Q: A proline juts from a loop of the target, a Pseudomonadota protein of the polyketide cyclase / dehydrase and lipid transport family. How does this 63-residue minibinder meet it?

Target: MPSVHYNALIDSGANQVWKLLKQFGGISQWHPAISESLIEDSKPGGLVGCIRRLTLENGAILRERLLAMDDSQLSFSYRFEEAPMPVEDYVMTVKLVPICGLDQTLIQWSARFDNRELDPEGKQLDIIRELIIGGHDSLRDYICH

Starting binder: SDDDFDDNAEFDTEEERLMYQFRKYRAKAQNVLRRGGSPAVARANYRIGYGFMLAKMLIVQNQ

Predicted structure:
Amino acid sequence: MPSVHYNALIDSGANQVWKLLKQFGGISQWHPAISESLIEDSKPGGLVGCIRRLTLENGAILRERLLAMDDSQLSFSYRFEEAPMPVEDYVMTVKLVPICGLDQTLIQWSARFDNRELDPEGKQLDIIRELIIGGHDSLRDYICH
Amino acid sequence: SDDDFDDNAEFDTEEERLMYQFRKYRAKAQNVLRRGGSPAVARANYRIGYGFMLAKMLIVQNQ
């Protein structure tokens, strides 16, 4: 089972970062690839089992179901319900680790998935890795600028 | 740095070209912010880059 683990710093305190990320339906506020985001069926954001419907900049639809939201651990996870990518059983886990004594946070991005078709050259893995890195960079630049 | 990118670079596949363009425009966006430039200009460069990445996703999906 392929996986991507990306750990990176952001020069903002964990509570500030968490306040933004826990808004599950609000990702279009900070992610430039996402033109619109909303929680389906008018459910409250952050309710486990809710689905965020994301319209990407090219018009493609990505639907993601919230699996866990843990304010005490500063962690949430979601799965793809519908995605414009040839992957199965995709799960992302995001965890914030406060850096004591500094106005910094370590963000741990962990994705696991199966490829629908074999990926011997790692093309699909590279797409997912670069999307995760780009998402982190976009989040950092939104918060810190 | 966006200075590390060659406008005349050639690639064996369209997917490689699209990934290169994504990384290039991401670097441009980051450079705008590093120079104290406009967040709106940085976001515009990020969006151009994601256009290339989304095109790459469609090609890989259809192979």

A: The binder's second helix gathers Arg43, Tyr46, Arg47 and Tyr50 around that proline, target Pro32. Its first helix follows a target helix bearing the acidic Glu130, Asp137 and Asp141. All structures and outcomes here come from comparing computed models, not from measurement.

Q: Rank p.Glu15Asp with p.Tyr50Ile against the parent sequence, the best design so far. Which binds more strongly?

A: The parent, by a large predicted margin. Its Glu15 forms a salt bridge with target Lys123, while its Tyr50 lies against the target's Pro32 loop and hydrogen-bonds to the backbone of Gly134 and Gly135. The variant cannot be placed reliably, and neither edit can be singled out.

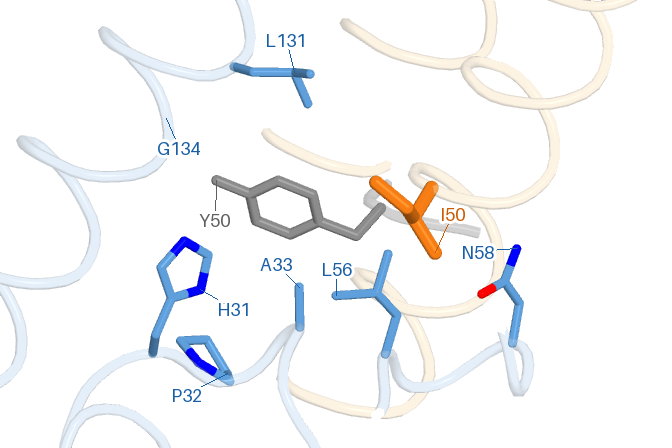
The p.Tyr50Ile edit near target Pro32 and Gly134, with the old side chain gray, the new one orange and target residues blue. Here and below, any dashes link polar atoms that lie close in one sampled model; the discussion ignores those that don't recur across predictions.

Q: Would binding be better or worse after p.Arg43Gly?

A: Far worse, in the prediction. Binder Arg43 rests on target Pro32, and with glycine no dependable binding arrangement emerges. Glycine removes the side chain and may also loosen the second helix.

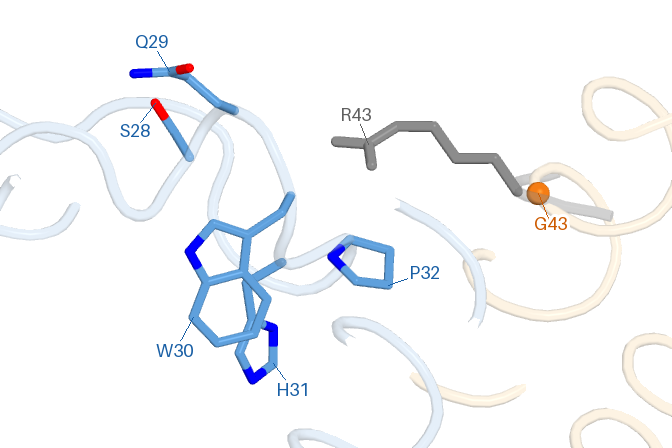
The p.Arg43Gly edit beside target Ser28 through Pro32.

Q: Give me a call on p.Met57Lys with p.Gln61Phe: keep, cut or indifferent?

A: Cut; predicted binding worsens sharply. In the parent's second helix, Met57 touches target Met85 and Ile127, and Gln61 touches target Pro84. The variant's placement is uncertain. A charge may suit that greasy patch poorly, though phenylalanine could share the blame.

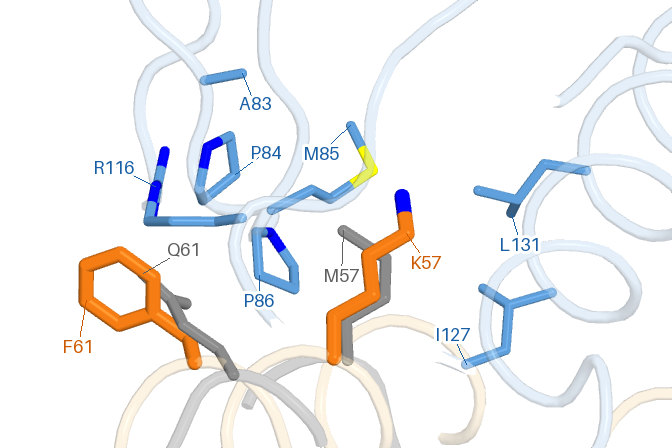
The p.Met57Lys and p.Gln61Phe edits near target Pro84, Met85 and Ile127.

Q: Does the p.Tyr50Met variant bind more tightly than the parent sequence?

A: No, it is expected to bind far less tightly, and no convincing complex forms in the model. Methionine lacks tyrosine's ring and hydroxyl, which probably anchor the binder between the target's loop and helix.

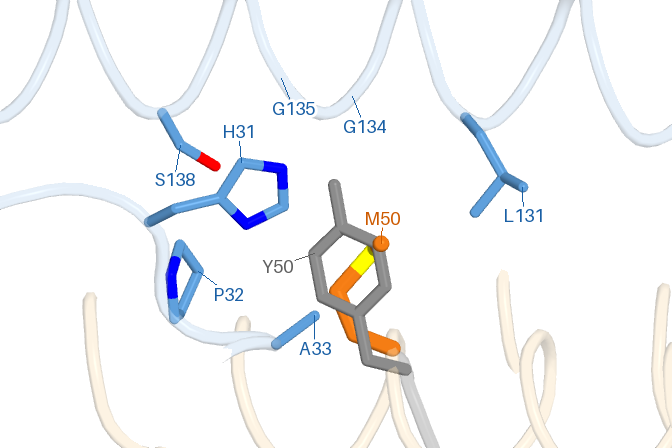
The p.Tyr50Met edit near target Pro32, Gly134 and Gly135.

Q: Which ranks higher, p.Leu33Asn or the parent sequence?

A: The parent is predicted to bind much more strongly. Its Leu33, in the first helix, leans on target Asp141 and His145. Polar asparagine may cover that surface poorly, though there is no trustworthy pose to inspect.

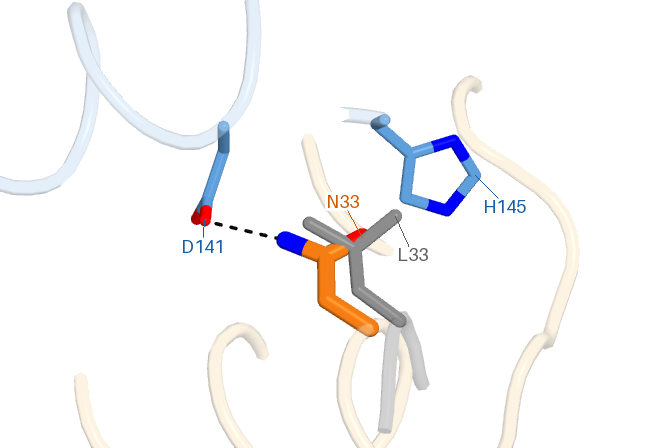
The p.Leu33Asn edit beside target Asp141 and His145.

Q: Would the binder do better or worse after p.Leu58Glu?

A: Far better, as modelled, so this becomes the parent sequence. Binder Leu58, in the second helix, only grazes target Asn58, and glutamate finds no lasting partner. Binder Tyr50 also loses contact with target Leu131. These contacts do not explain the gain.

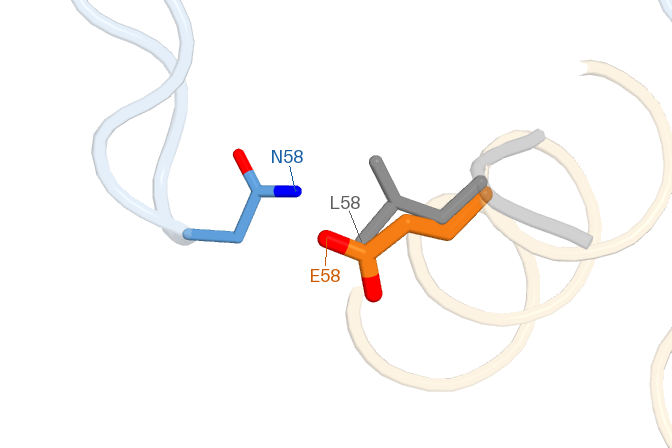
The p.Leu58Glu edit near target Asn58.

Q: What is the call on p.Leu33Phe?

A: Cut; computed binding falls steeply. Phenylalanine meets target Asp141 and His145 as leucine does, and binder Pro39 settles against target His145. The contacts leave the loss unexplained, though leucine's size and shape may simply fit better.

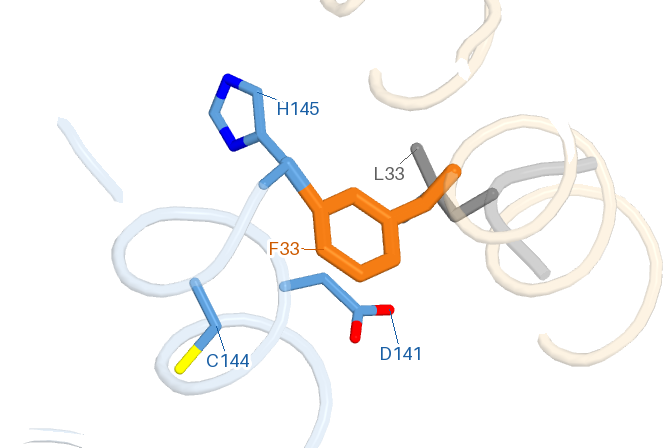
The p.Leu33Phe edit near target Asp141, Cys144 and His145.

Q: Does p.Tyr50His tighten binding?

A: No, predicted binding is much looser. Histidine still touches target Pro32 and Ala33, but loses target His31 and the hydrogen bond to Gly134's backbone. Like isoleucine and methionine, it apparently cannot replace a ring tipped with a far-reaching hydroxyl.

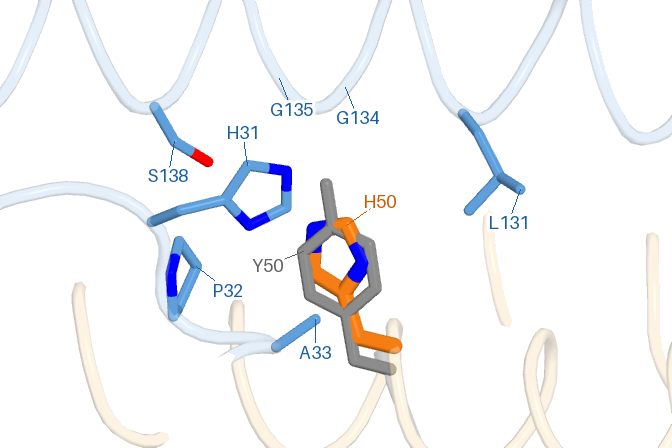
The p.Tyr50His edit near target His31, Pro32, Ala33 and Gly134.

Q: How does p.Leu54Arg rank against the parent sequence?

A: The parent binds far more strongly in the model. Its Leu54, in the second helix, spans target Leu56, Glu57 and Asn58, whereas arginine keeps only Asn58. Binder Tyr50 also loses its bond to target Gly134. Despite the nearby acid, this spot seems to prefer compact hydrophobic packing.

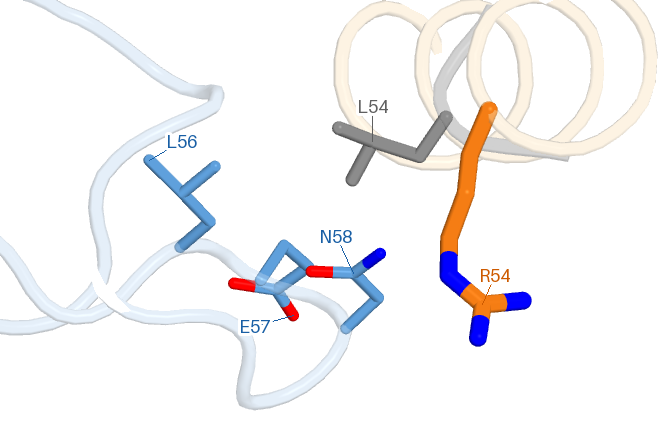
The p.Leu54Arg edit beside target Leu56, Glu57 and Asn58.

Q: Better or worse after p.Gln30Lys with p.Arg43Val?

A: Much worse, by prediction. Binder position 30 trades a hydrogen bond to target Asp137 for a salt bridge, but brings positive charge close to target Arg140. Valine loses arginine's hold on target Pro32. Repulsion, lost packing or both could outweigh the new bridge.

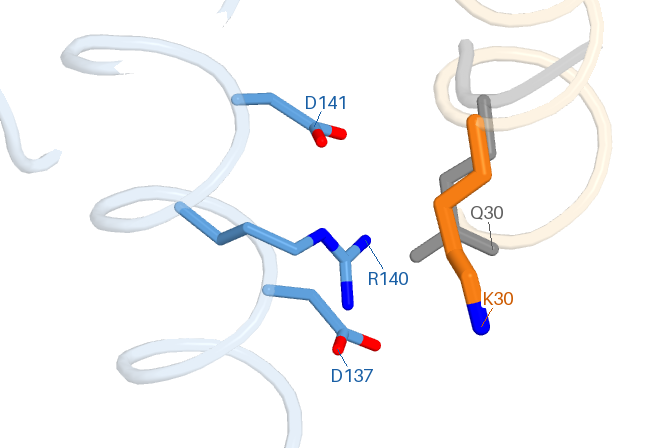
The p.Gln30Lys edit near target Asp137, Arg140 and Asp141.

Q: Keep, cut or indifferent on p.Arg43Gln?

A: Cut; expected binding worsens. Glutamine only brushes target Pro32, and binder Arg47 slips off that proline too. Together with the glycine and valine variants, this suggests that arginine's length or charge matters.

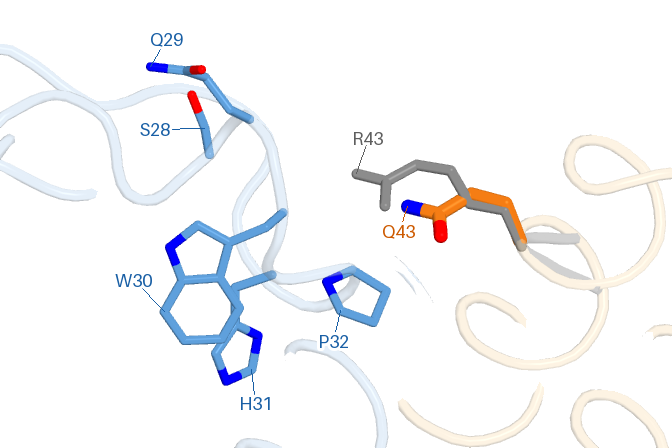
The p.Arg43Gln edit beside target Ser28 through Pro32.

Q: Does the p.Met57Tyr variant hold the target more tightly?

A: No, less tightly, as computed. Methionine nestles among target Met85, Ile127 and Leu131, while tyrosine lies along target Pro84, Met85 and Pro86. Some contacts form elsewhere, but binder Glu15 loses its salt bridge and binder Tyr50 its backbone bond. The rigid ring may shift the whole binder.

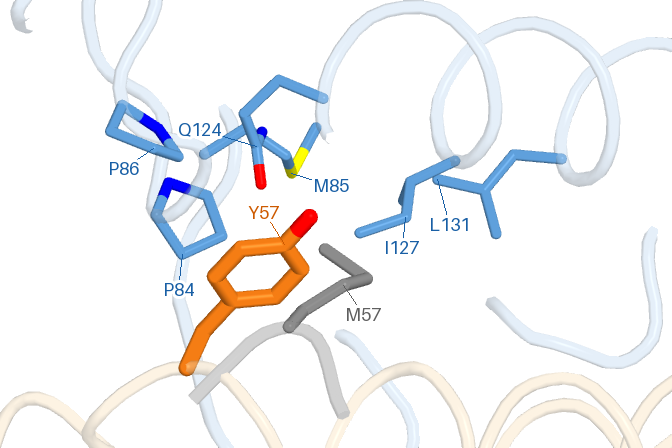
The p.Met57Tyr edit near target Pro84, Met85, Pro86 and Ile127.

Q: Which is stronger, the parent sequence or p.Met19Glu with p.Leu33Met?

A: The parent, by a wide modelled margin. Its Met19, in the first helix, covers target Ile127 and Glu130; glutamate instead sets a negative charge beside that acid. Binder Met33 retains leucine's partners. Repulsion is plausible, but the edits are not separated.

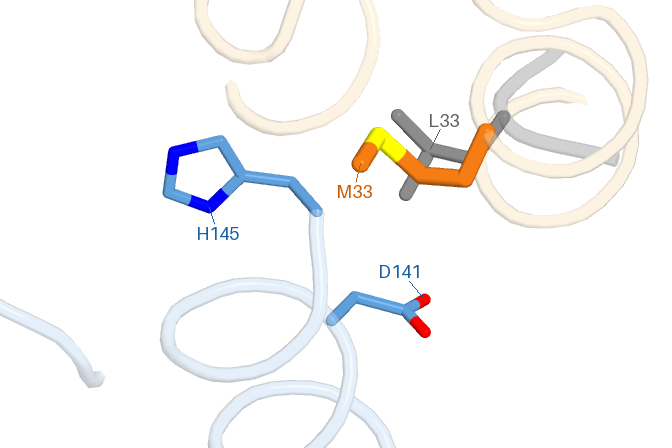
The p.Leu33Met edit beside target Asp141 and His145.

Q: Would the binder bind better or worse after p.Pro39Gly?

A: Worse, the prediction says. Either residue only skims target His145, so contacts offer no explanation. Proline may steady the start of the binder's second helix, where glycine would add flexibility.

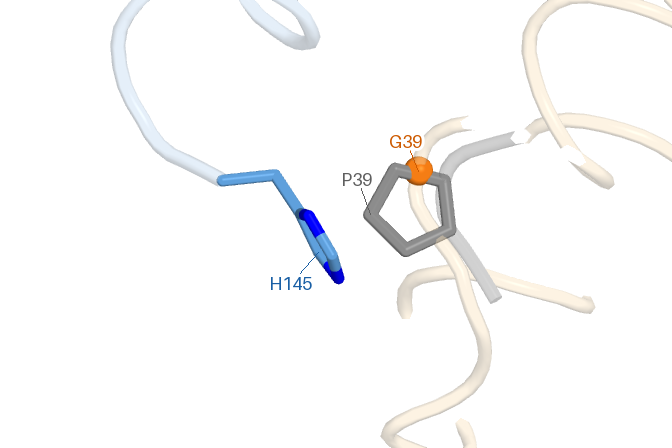
The p.Pro39Gly edit near target His145.

Q: Your call on p.Tyr46Trp?

A: Keep; predicted binding improves, and the edit joins the parent sequence. Tryptophan preserves the contact with target Pro32 and the hydrogen bond to target Asp141, while adding target Asp137 and Ser138. Its broader ring probably fills the space between loop and helix better. Nearby, binder Arg26 switches its salt bridge from target Glu130 to Asp137.

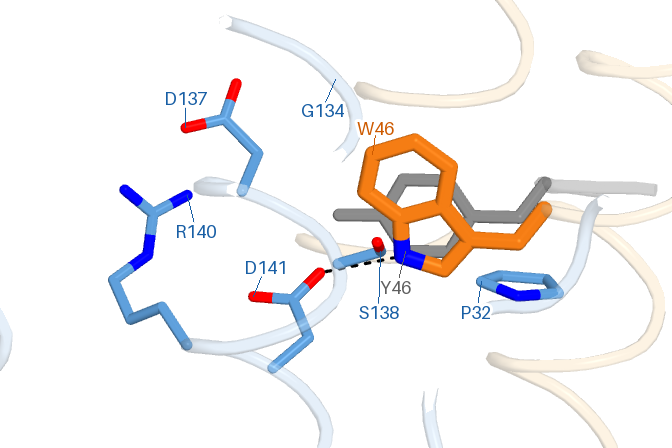
The p.Tyr46Trp edit among target Pro32, Asp137, Ser138 and Asp141.

Q: Does a variant with p.Gln30Thr and p.Gln61Ala bind more tightly than that parent?

A: Yes, more tightly in the model, and both edits carry forward. Binder Gln30 by now scarcely reaches the target, whereas threonine hydrogen-bonds to target Arg140 and Asp141. Alanine has only slight contact with target Pro84, where glutamine packs, and binder Arg26 returns to target Glu130. Threonine's bonds may help, but neither edit can take sole credit.

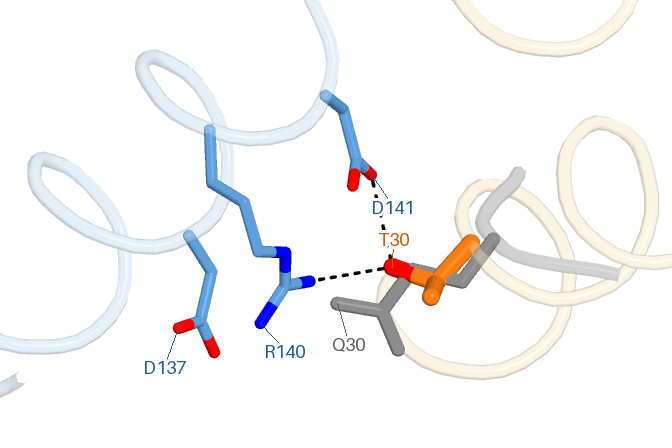
The p.Gln30Thr edit near target Asp137, Arg140 and Asp141.

Q: Rank p.Arg26Lys with p.Gln63Met against the parent sequence.

A: They look equivalent in predicted binding, so the parent stays. Lysine pairs with target Asp137 instead of Glu130, and methionine at the binder's tip rests on target Lys123, which glutamine hardly meets. Exchanging acidic partners may be an even trade, or the edits may offset each other.

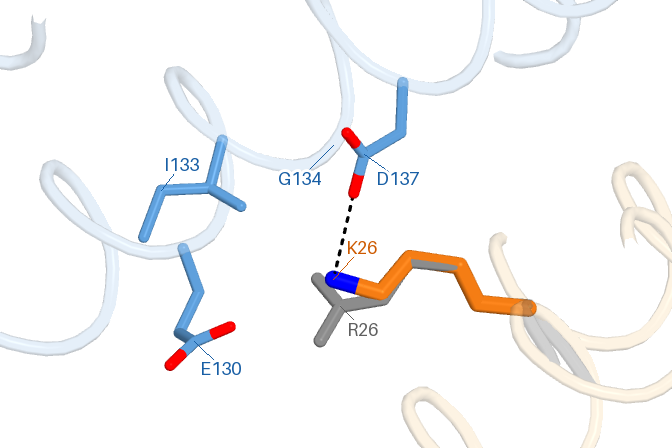
The p.Arg26Lys edit near target Glu130 and Asp137.

Q: Which design ranks best overall?

A: The one carrying p.Gln30Thr, p.Tyr46Trp, p.Leu58Glu and p.Gln61Ala. It is predicted to bind far better than the start, with a confidently modelled interface.

Its sequence: SDDDFDDNAEFDTEEERLMYQFRKYRAKATNVLRRGGSPAVARANWRIGYGFMLAKMEIVANQ

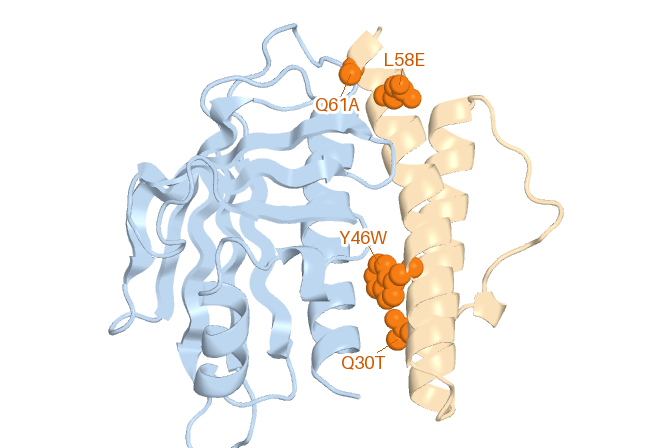
The final complex, with the target pale blue, the binder pale orange and side chains that differ from the start as orange spheres.

Q: What does this target want from a binder?

A: The predictions favor aromatic hydrogen-bond donors around target Pro32: binder Trp46 reaching target Asp141, and binder Tyr50 reaching the backbone of target Gly134 and Gly135, with binder Arg43 alongside. They favor hydrophobic packing from binder Leu33 on target Asp141 and His145, Leu54 around target Leu56, and Met57 among target Met85, Ile127 and Leu131. Binder Arg23 and Arg26 pair with target Glu130, and small, polar Thr30 appears to suit target Arg140 and Asp141. Binder Pro39 and Glu58 are also preferred, for reasons the contacts leave open.

The predictions disfavor replacing binder Tyr50 or Arg43, rings at binder positions 33 and 57, asparagine at 33, glycine at 39 and arginine at 54. Less certainly, since the evidence comes from paired edits, they argue against a charge at binder position 57 and like charges beside target Glu130 or Arg140.